Client: What is the target, and where does the binder sit on it?

Consultant: It is a repressor from Eubacteriales, possibly just one domain. The binder, an antibody Fv, covers a mostly helical site combining residues near the N-terminus with a stretch toward the C-terminus. All structures and binding effects here come from computer prediction, not laboratory measurement.

Client: These are the starting sequences, with each antibody chain numbered sequentially.

Target: MLSNRLKQLRIEKGKTQKEMAKDLGTTDVSIGRYEKGEREPKTDMLNALANYFDVTTDYLLGRTDEKNPKKEINNATTIAAHRLGDIEQLPDDAIDEINNYIDLMRLKYLKDKK

Starting binder: VH: QVQLVQSGAEVKKPGSSVKVSCKASGGTFSNYIISWVRQAPGQGLEWMGWIRPSDGETNYAQKFQGRVIITADESSNTAYMELNSLKSEDTAVYYCAKYKSYIYLFGRPLGGQFLDIWGQGTMVTVSS VL: DIVLTQTPLSLPVSLGDQASISCRSSQSLLDSDGTNYLHWYLQKPGQSPKLLIYKASNRASGVPDRFSGSGSGTDFTLKISRVEAEDLGVYFCSQGDLSSPVTFGAGTKLELK

Here is the predicted structure of the unmutated complex.
Amino acid sequence: MLSNRLKQLRIEKGKTQKEMAKDLGTTDVSIGRYEKGEREPKTDMLNALANYFDVTTDYLLGRTDEKNPKKEINNATTIAAHRLGDIEQLPDDAIDEINNYIDLMRLKYLKDKK
Amino acid sequence: QVQLVQSGAEVKKPGSSVKVSCKASGGTFSNYIISWVRQAPGQGLEWMGWIRPSDGETNYAQKFQGRVIITADESSNTAYMELNSLKSEDTAVYYCAKYKSYIYLFGRPLGGQFLDIWGQGTMVTVSS
Amino acid sequence: DIVLTQTPLSLPVSLGDQASISCRSSQSLLDSDGTNYLHWYLQKPGQSPKLLIYKASNRASGVPDRFSGSGSGTDFTLKISRVEAEDLGVYFCSQGDLSSPVTFGAGTKLELK
């Protein structure tokens, strides 16, 4: 369950294994092993993965199908979607720039919230 | 404006291979995710797989695993689909299509993840 | 794989009629964020498919407002309030994202009586 969910989340986030490894401070070999089910991440890495994907460790471990059971995330995504109401009208390059900026801000200001 | 232009029609014999190209213009090819979808005459649509050109990662439909090879060349902004061991039932129009980009936020994709731009299609006929 | 069942497979109409096409999914397409990952395409004769509706109810750019999508979970409907000649062709529903196999309905041919 963990291995499939990690791969799914990485693909949804639009990251290669190398990019994800760099963002998490690990190796792409380690990411590959986690995604193949050849190694289980330890508690610190599991928490880092949950933060990186903005999901719960329970979701990663297959204990729930809810990525984040608190409704606050769903409310926030609804508010963000409303403010970005024309996002499907933007060219793909503009959308990609927005994603890059979001990732940069999260890494800069949120990486140490453990 | 993003456009996907495919290579021309091909006639192939059973047992041979075909390689169809899909050239992108208007945008940043390395950020796209390109799918291949085929349509046999008078039939519906059948997804074959996708590629992310930036690192070559692919995801193939189980039906085509082992017969299809999807590749990309960033220097020419071109994706390729190669189908091996052709049979008469592989006679179809082969389309490339691009997924619409989306915002990733709060653990979720916002928008996107549908095929928004399609190539014109490439007819591949397999006959003896 | 998720199976999408479209009804009807052929829909003869007169111009100006309302048309309604159904798509039923073998599994719920409703994600935990409240989004239904179901899309509609139109393939006009001799053309590639073109996106009409994404995520159940959102019209793609340039799609007239006579097209509307609705539904949730397993049951989805595409409606055309007044059929025009340019609307004729085959309509496909589709589901899938980057992490799962994409599947399509068998299609509904909208054609003149």

In the first step, does heavy-chain L105Y bind more tightly or more loosely than the parent sequence?

Consultant: Far more loosely, by prediction. Leu105, in CDR-H3, rests against the target's Ile102. With tyrosine there, no reliable binding arrangement emerges, so its contacts are unknown. A bulky ring with a polar tip may fit poorly where two aliphatic side chains meet.

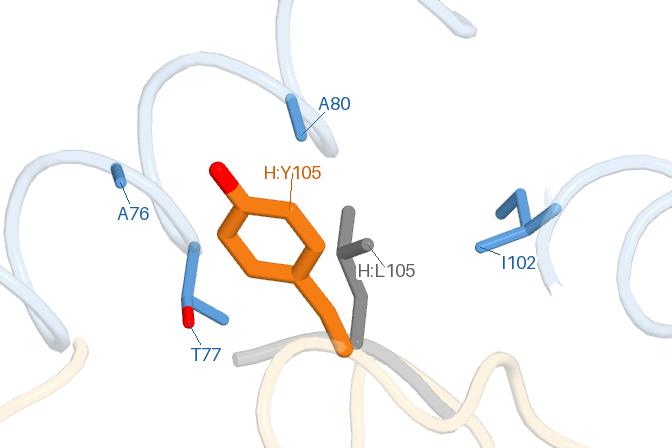
Heavy-chain L105Y near target Ala76, Thr77, Ala80 and Ile102, with the old side chain gray, the new one orange and target residues blue. Here and below, any dashes link polar atoms that lie close in one sampled model; the text follows the consensus of the predictions, so the two can differ.

Client: What is the effect of heavy-chain D55E?

Consultant: Neutral, as modelled. In CDR-H2, aspartate and glutamate both lie against the target's Thr16, so the extra length seems tolerated. Heavy-chain Arg52 loses a hydrogen bond to the target's Lys15 backbone but also escapes the like charge of target Arg10, which may even out. The swap is not kept.

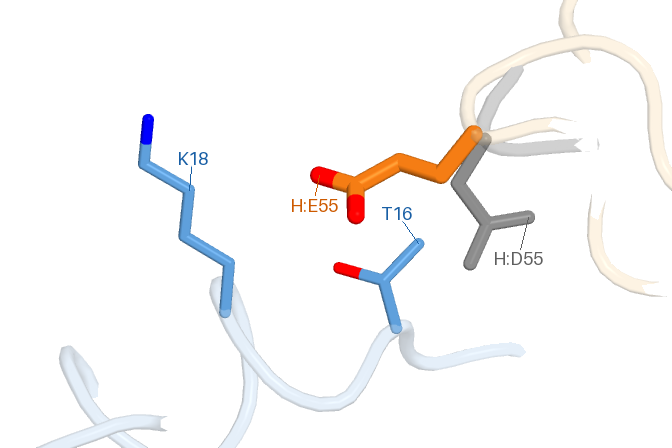
Heavy-chain D55E beside target Thr16 and Lys18.

Client: Tell me plainly whether heavy-chain G107D + F114A helps or harms.

Consultant: It harms predicted binding badly. Both positions are in CDR-H3: Gly107 hydrogen-bonds through its backbone to the target's Lys67, and Phe114 leans on target Glu88. The variant cannot be placed with confidence. Aspartate could restrict the loop's backbone, while alanine removes a broad packing surface; either might be responsible.

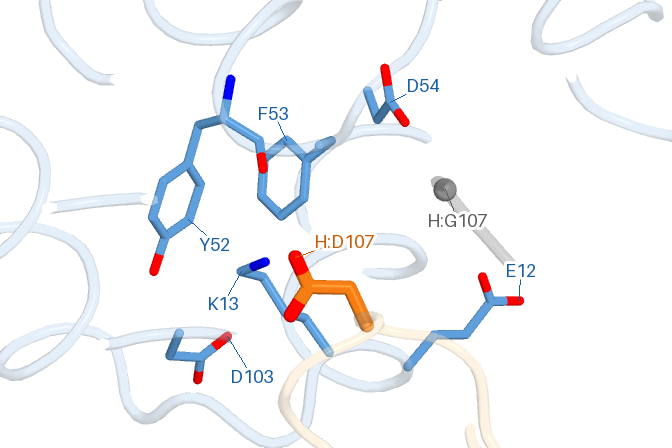
Heavy-chain G107D, overlaid on the parent's pose, near target Glu12, Lys13, Phe53 and Asp54.

Client: Is binding better after heavy-chain E57N, or not?

Consultant: No, it is predicted to be worse. Glu57, in CDR-H2, forms a salt bridge with the target's Arg10. Asparagine is shorter and uncharged, and the variant's placement is uncertain. The likely lesson is that this arginine favors an acidic partner.

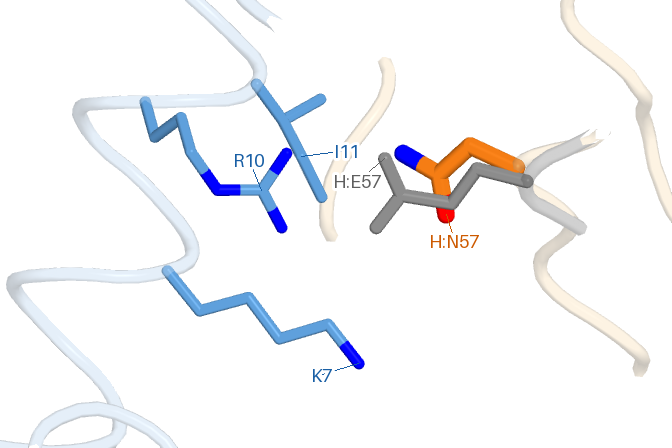
Heavy-chain E57N, overlaid on the parent's pose, with target Lys7, Arg10 and Ile11.

Client: Does heavy-chain Y32K + L110F tighten or loosen binding?

Consultant: It tightens it greatly in the prediction, and this variant becomes the parent sequence. In CDR-H1, Tyr32 only grazes the target's Asp92, whereas Lys32 forms a salt bridge with target Asp93. In CDR-H3, Leu110 packs against target Thr77 alone, while Phe110 spreads across Thr77, Ala80, Ala81 and Leu84.

A positive charge suits the acidic patch, and the small alanines plausibly leave room for a flat ring on the helix. Since the swaps arrive together, neither can take the credit alone.

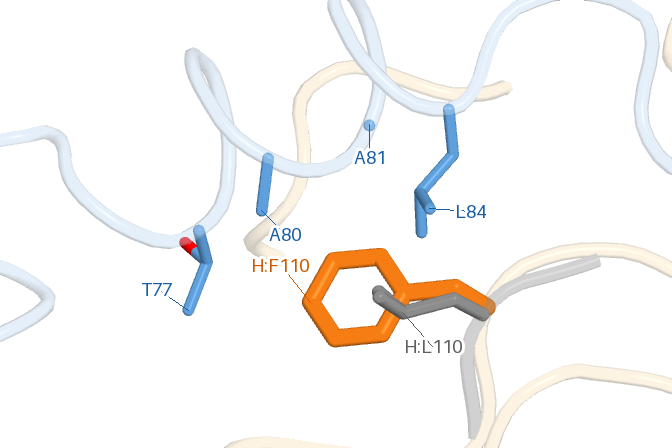
Heavy-chain L110F with target Thr77, Ala80, Ala81 and Leu84.

Client: What effect does heavy-chain R108L + G112S have?

Consultant: A strongly negative one on computed binding. Within CDR-H3, Arg108 just brushes the target's Lys67 and Thr77, and the Gly112 backbone hydrogen-bonds to target Glu88. The variant finds no convincing position. Serine may disturb a backbone shape that glycine allows, or leucine may be a poor substitute for a charged side chain; the two cannot be separated.

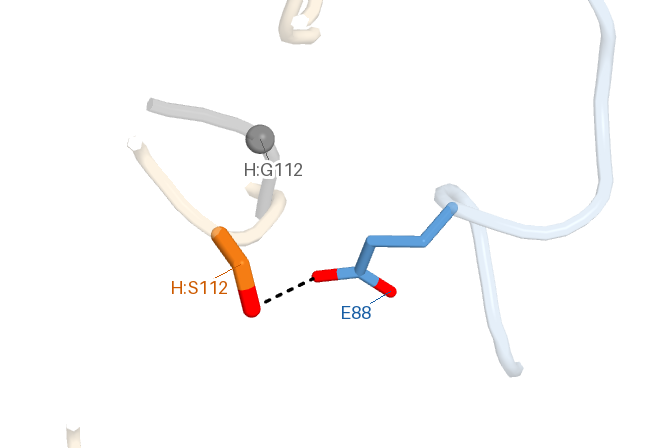
Heavy-chain G112S next to target Glu88.

Client: Does heavy-chain G111V + light-chain L98Y help or harm?

Consultant: It is expected to harm binding severely. Gly111, in CDR-H3, makes only glancing contact with the target's Glu88, and Leu98, in CDR-L3, sits against target Ile11. Both swaps add bulk, and the resulting complex is too uncertain to read. Branched valine might strain the loop, or tyrosine might crowd the isoleucine.

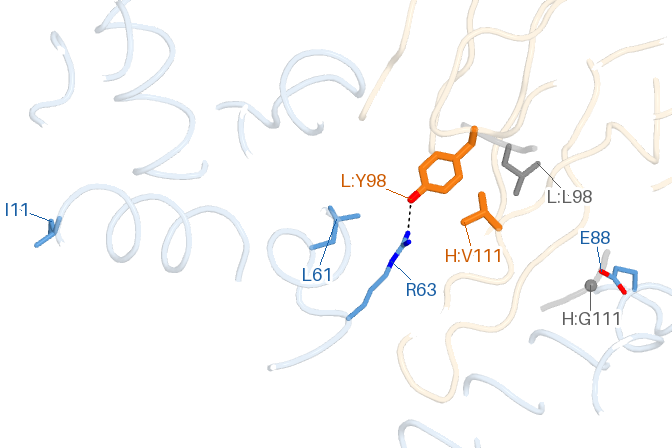
Light-chain L98Y and heavy-chain G111V with target Ile11, Leu61, Arg63 and Glu88.

Client: Does light-chain D33H make binding better, or not?

Consultant: It makes predicted binding worse. Asp33, in CDR-L1, touches the target's Ala81. Histidine instead hydrogen-bonds to target Glu72 and Thr77 and packs against the latter. Meanwhile, heavy-chain Phe110 loses its hold on target Thr77 and Ala80. The histidine may be competing for the same stretch of helix, so its new hydrogen bonds could cost more than they bring.

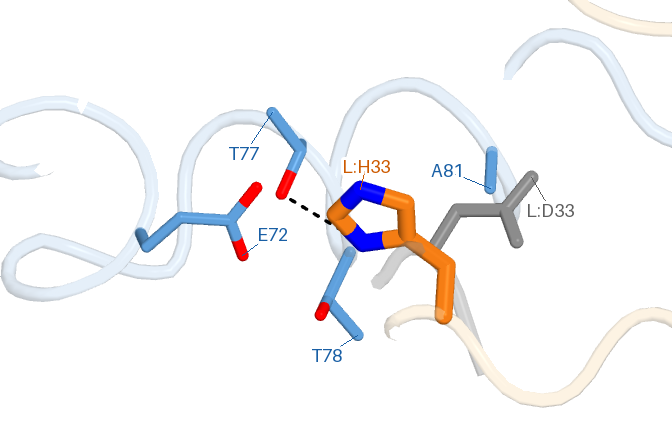
Light-chain D33H with target Glu72, Thr77, Thr78 and Ala81.

Client: Is heavy-chain F110L + light-chain S32E a tighter or looser binder?

Consultant: Much looser, the predictions say. Returning to leucine removes the ring lying across the target's Thr77, Ala80, Ala81 and Leu84. Light-chain Ser32, in CDR-L1, hydrogen-bonds to target Glu72 and, through its backbone, to Thr77; glutamate there could put like charges together. No dependable pose results. The starting binder manages with Leu110, so the lost ring may not be the whole explanation.

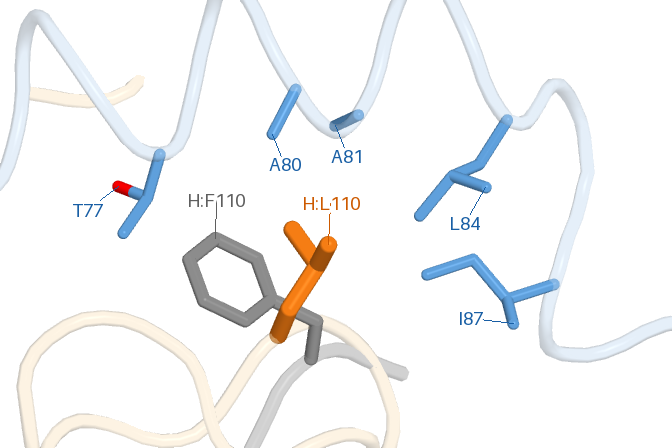
Heavy-chain F110L with target Thr77, Ala80, Ala81, Leu84 and Ile87.

Client: What does heavy-chain Y104F do to binding?

Consultant: Positive, as computed, and the swap joins the parent sequence. Either ring at this CDR-H3 position packs against the target's Glu12 and Lys13, with a backbone hydrogen bond to target Asn99. Heavy-chain Ile103 gains packing against that asparagine, while heavy-chain Tyr102 loses its hydrogen bond to it.

These shifts don't clearly explain the gain. The tyrosine hydroxyl has no hydrogen bond to the target in the parent, so removing it may spare the cost of burying an unpaired polar group.

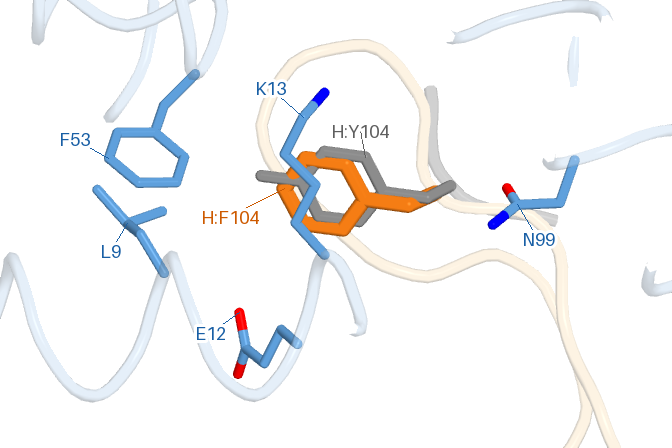
Heavy-chain Y104F among target Leu9, Glu12, Lys13, Phe53 and Asn99.

Client: Plainly, is light-chain L98N + S99K a help or a harm?

Consultant: A large harm to modelled binding. In CDR-L3, Leu98 contacts the target's Ile11 and Ser99 contacts target Gln8. The variant has no trustworthy placement. Asparagine gives up a hydrophobic pairing, and lysine brings a long, charged side chain where a small one fits. Both variants that replace Leu98 fare poorly, but each carries another swap.

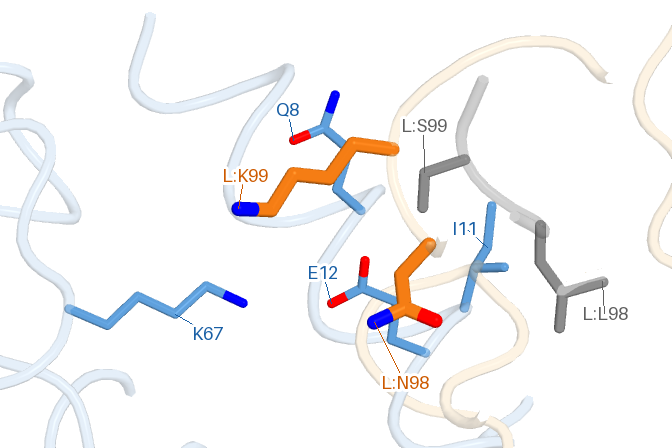
Light-chain L98N + S99K, overlaid on the parent's pose, with target Gln8, Ile11, Glu12 and Lys67.

Client: After heavy-chain E57Y + F110Y, is binding any better?

Consultant: No, it is predicted to be far worse. Tyr57 trades the salt bridge with the target's Arg10 for packing against target Lys7 and Ile11. Tyr110 keeps target Ala81 and Leu84 but lets go of Thr77 and Ala80, perhaps because its hydroxyl shifts the ring. The blame cannot be divided, though losing the charge at heavy-chain position 57 echoes E57N.

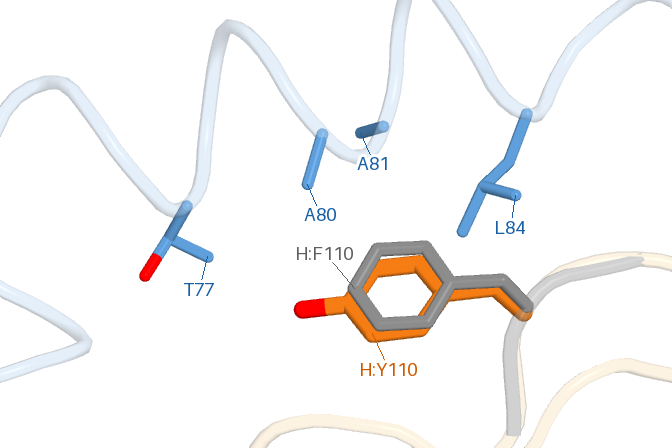
Heavy-chain F110Y with target Thr77, Ala80, Ala81 and Leu84.

Client: Does heavy-chain Y99G + K100S hold the target more tightly or more loosely?

Consultant: Far more loosely, going by the prediction. In CDR-H3, Tyr99 scarcely reaches the target's Asp92, but Lys100 forms a salt bridge with it and hydrogen-bonds to the backbones of target Glu88 and Leu90. The variant's binding mode is unresolved. Serine lacks the reach and charge for that network, and replacing the tyrosine with glycine could also slacken the loop.

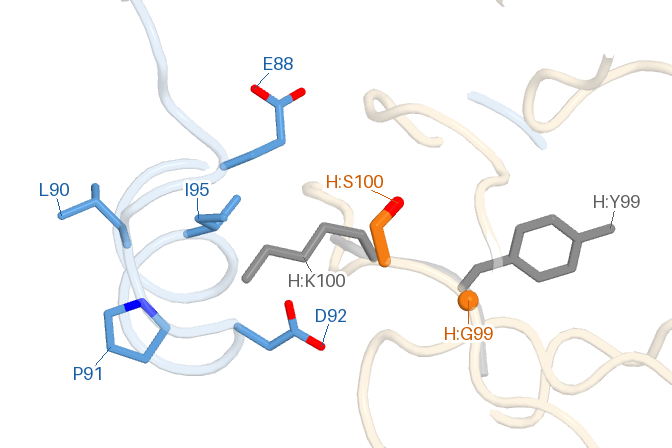
Heavy-chain Y99G + K100S, overlaid on the parent's pose, near target Glu88, Leu90, Pro91, Asp92 and Ile95.

Client: What is the effect of heavy-chain F106W?

Consultant: Strongly negative for predicted binding. Phe106, in CDR-H3, lies on the target's Ala76, Thr77 and Ala80. Tryptophan keeps Ala80 and reaches target Lys71, but leaves the other two. Heavy-chain Phe110 also loses target Thr77 and Ala80, as it does with light-chain D33H. The larger ring seems to disrupt shared packing on this helix, which new contacts elsewhere do not make up for.

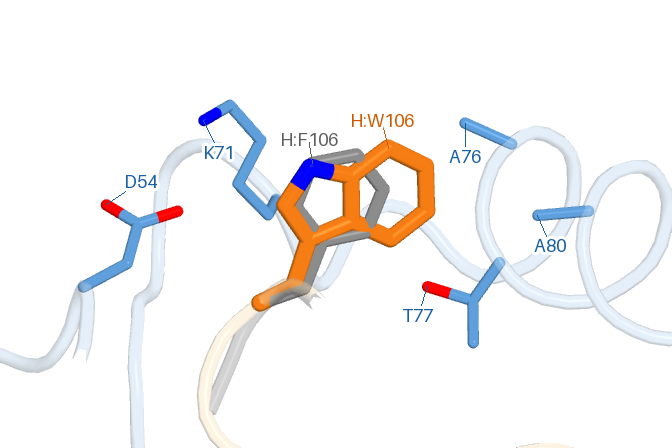
Heavy-chain F106W with target Asp54, Lys71, Ala76, Thr77 and Ala80.

Client: Which design comes out best overall?

Consultant: The one carrying heavy-chain Y32K + Y104F + L110F. It is predicted to bind far better than the start, with a confidently modelled interface.

Final binder: VH: QVQLVQSGAEVKKPGSSVKVSCKASGGTFSNKIISWVRQAPGQGLEWMGWIRPSDGETNYAQKFQGRVIITADESSNTAYMELNSLKSEDTAVYYCAKYKSYIFLFGRPFGGQFLDIWGQGTMVTVSS VL: DIVLTQTPLSLPVSLGDQASISCRSSQSLLDSDGTNYLHWYLQKPGQSPKLLIYKASNRASGVPDRFSGSGSGTDFTLKISRVEAEDLGVYFCSQGDLSSPVTFGAGTKLELK

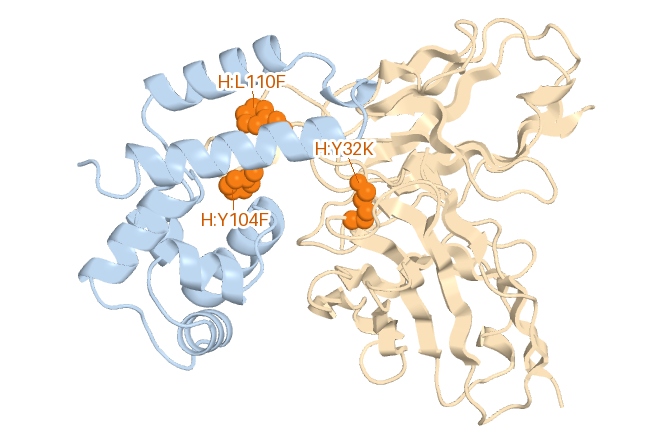
The whole final complex, with the target pale blue, the binder pale orange and the side chains that differ from the start as orange spheres.

Client: So what does this target want from a binder?

Consultant: The predictions favor a hydrophobic CDR-H3 flanked by complementary charges. On the heavy chain, that means phenylalanines at 106 and 110 over the target's Ala76 to Leu84 stretch, phenylalanine at 104 against target Glu12 and Lys13, and leucine kept at 105. Heavy-chain Ile103, never varied, nestles among target Leu84, Ile87, Ile95 and Ile98.

Around these, they favor heavy-chain Lys32, Lys98 and Lys100 facing the target's Asp92 and Asp93, and heavy-chain Glu57 facing target Arg10. Heavy-chain position 55 accepts either acid.

They disfavor larger rings at heavy-chain 105 and 106, losing the charge at heavy-chain 57, and histidine at light-chain 33. More tentatively, since the evidence comes from paired swaps, they favor leaving heavy-chain glycines 107, 111 and 112 and light-chain Ser32 and Leu98 as they are.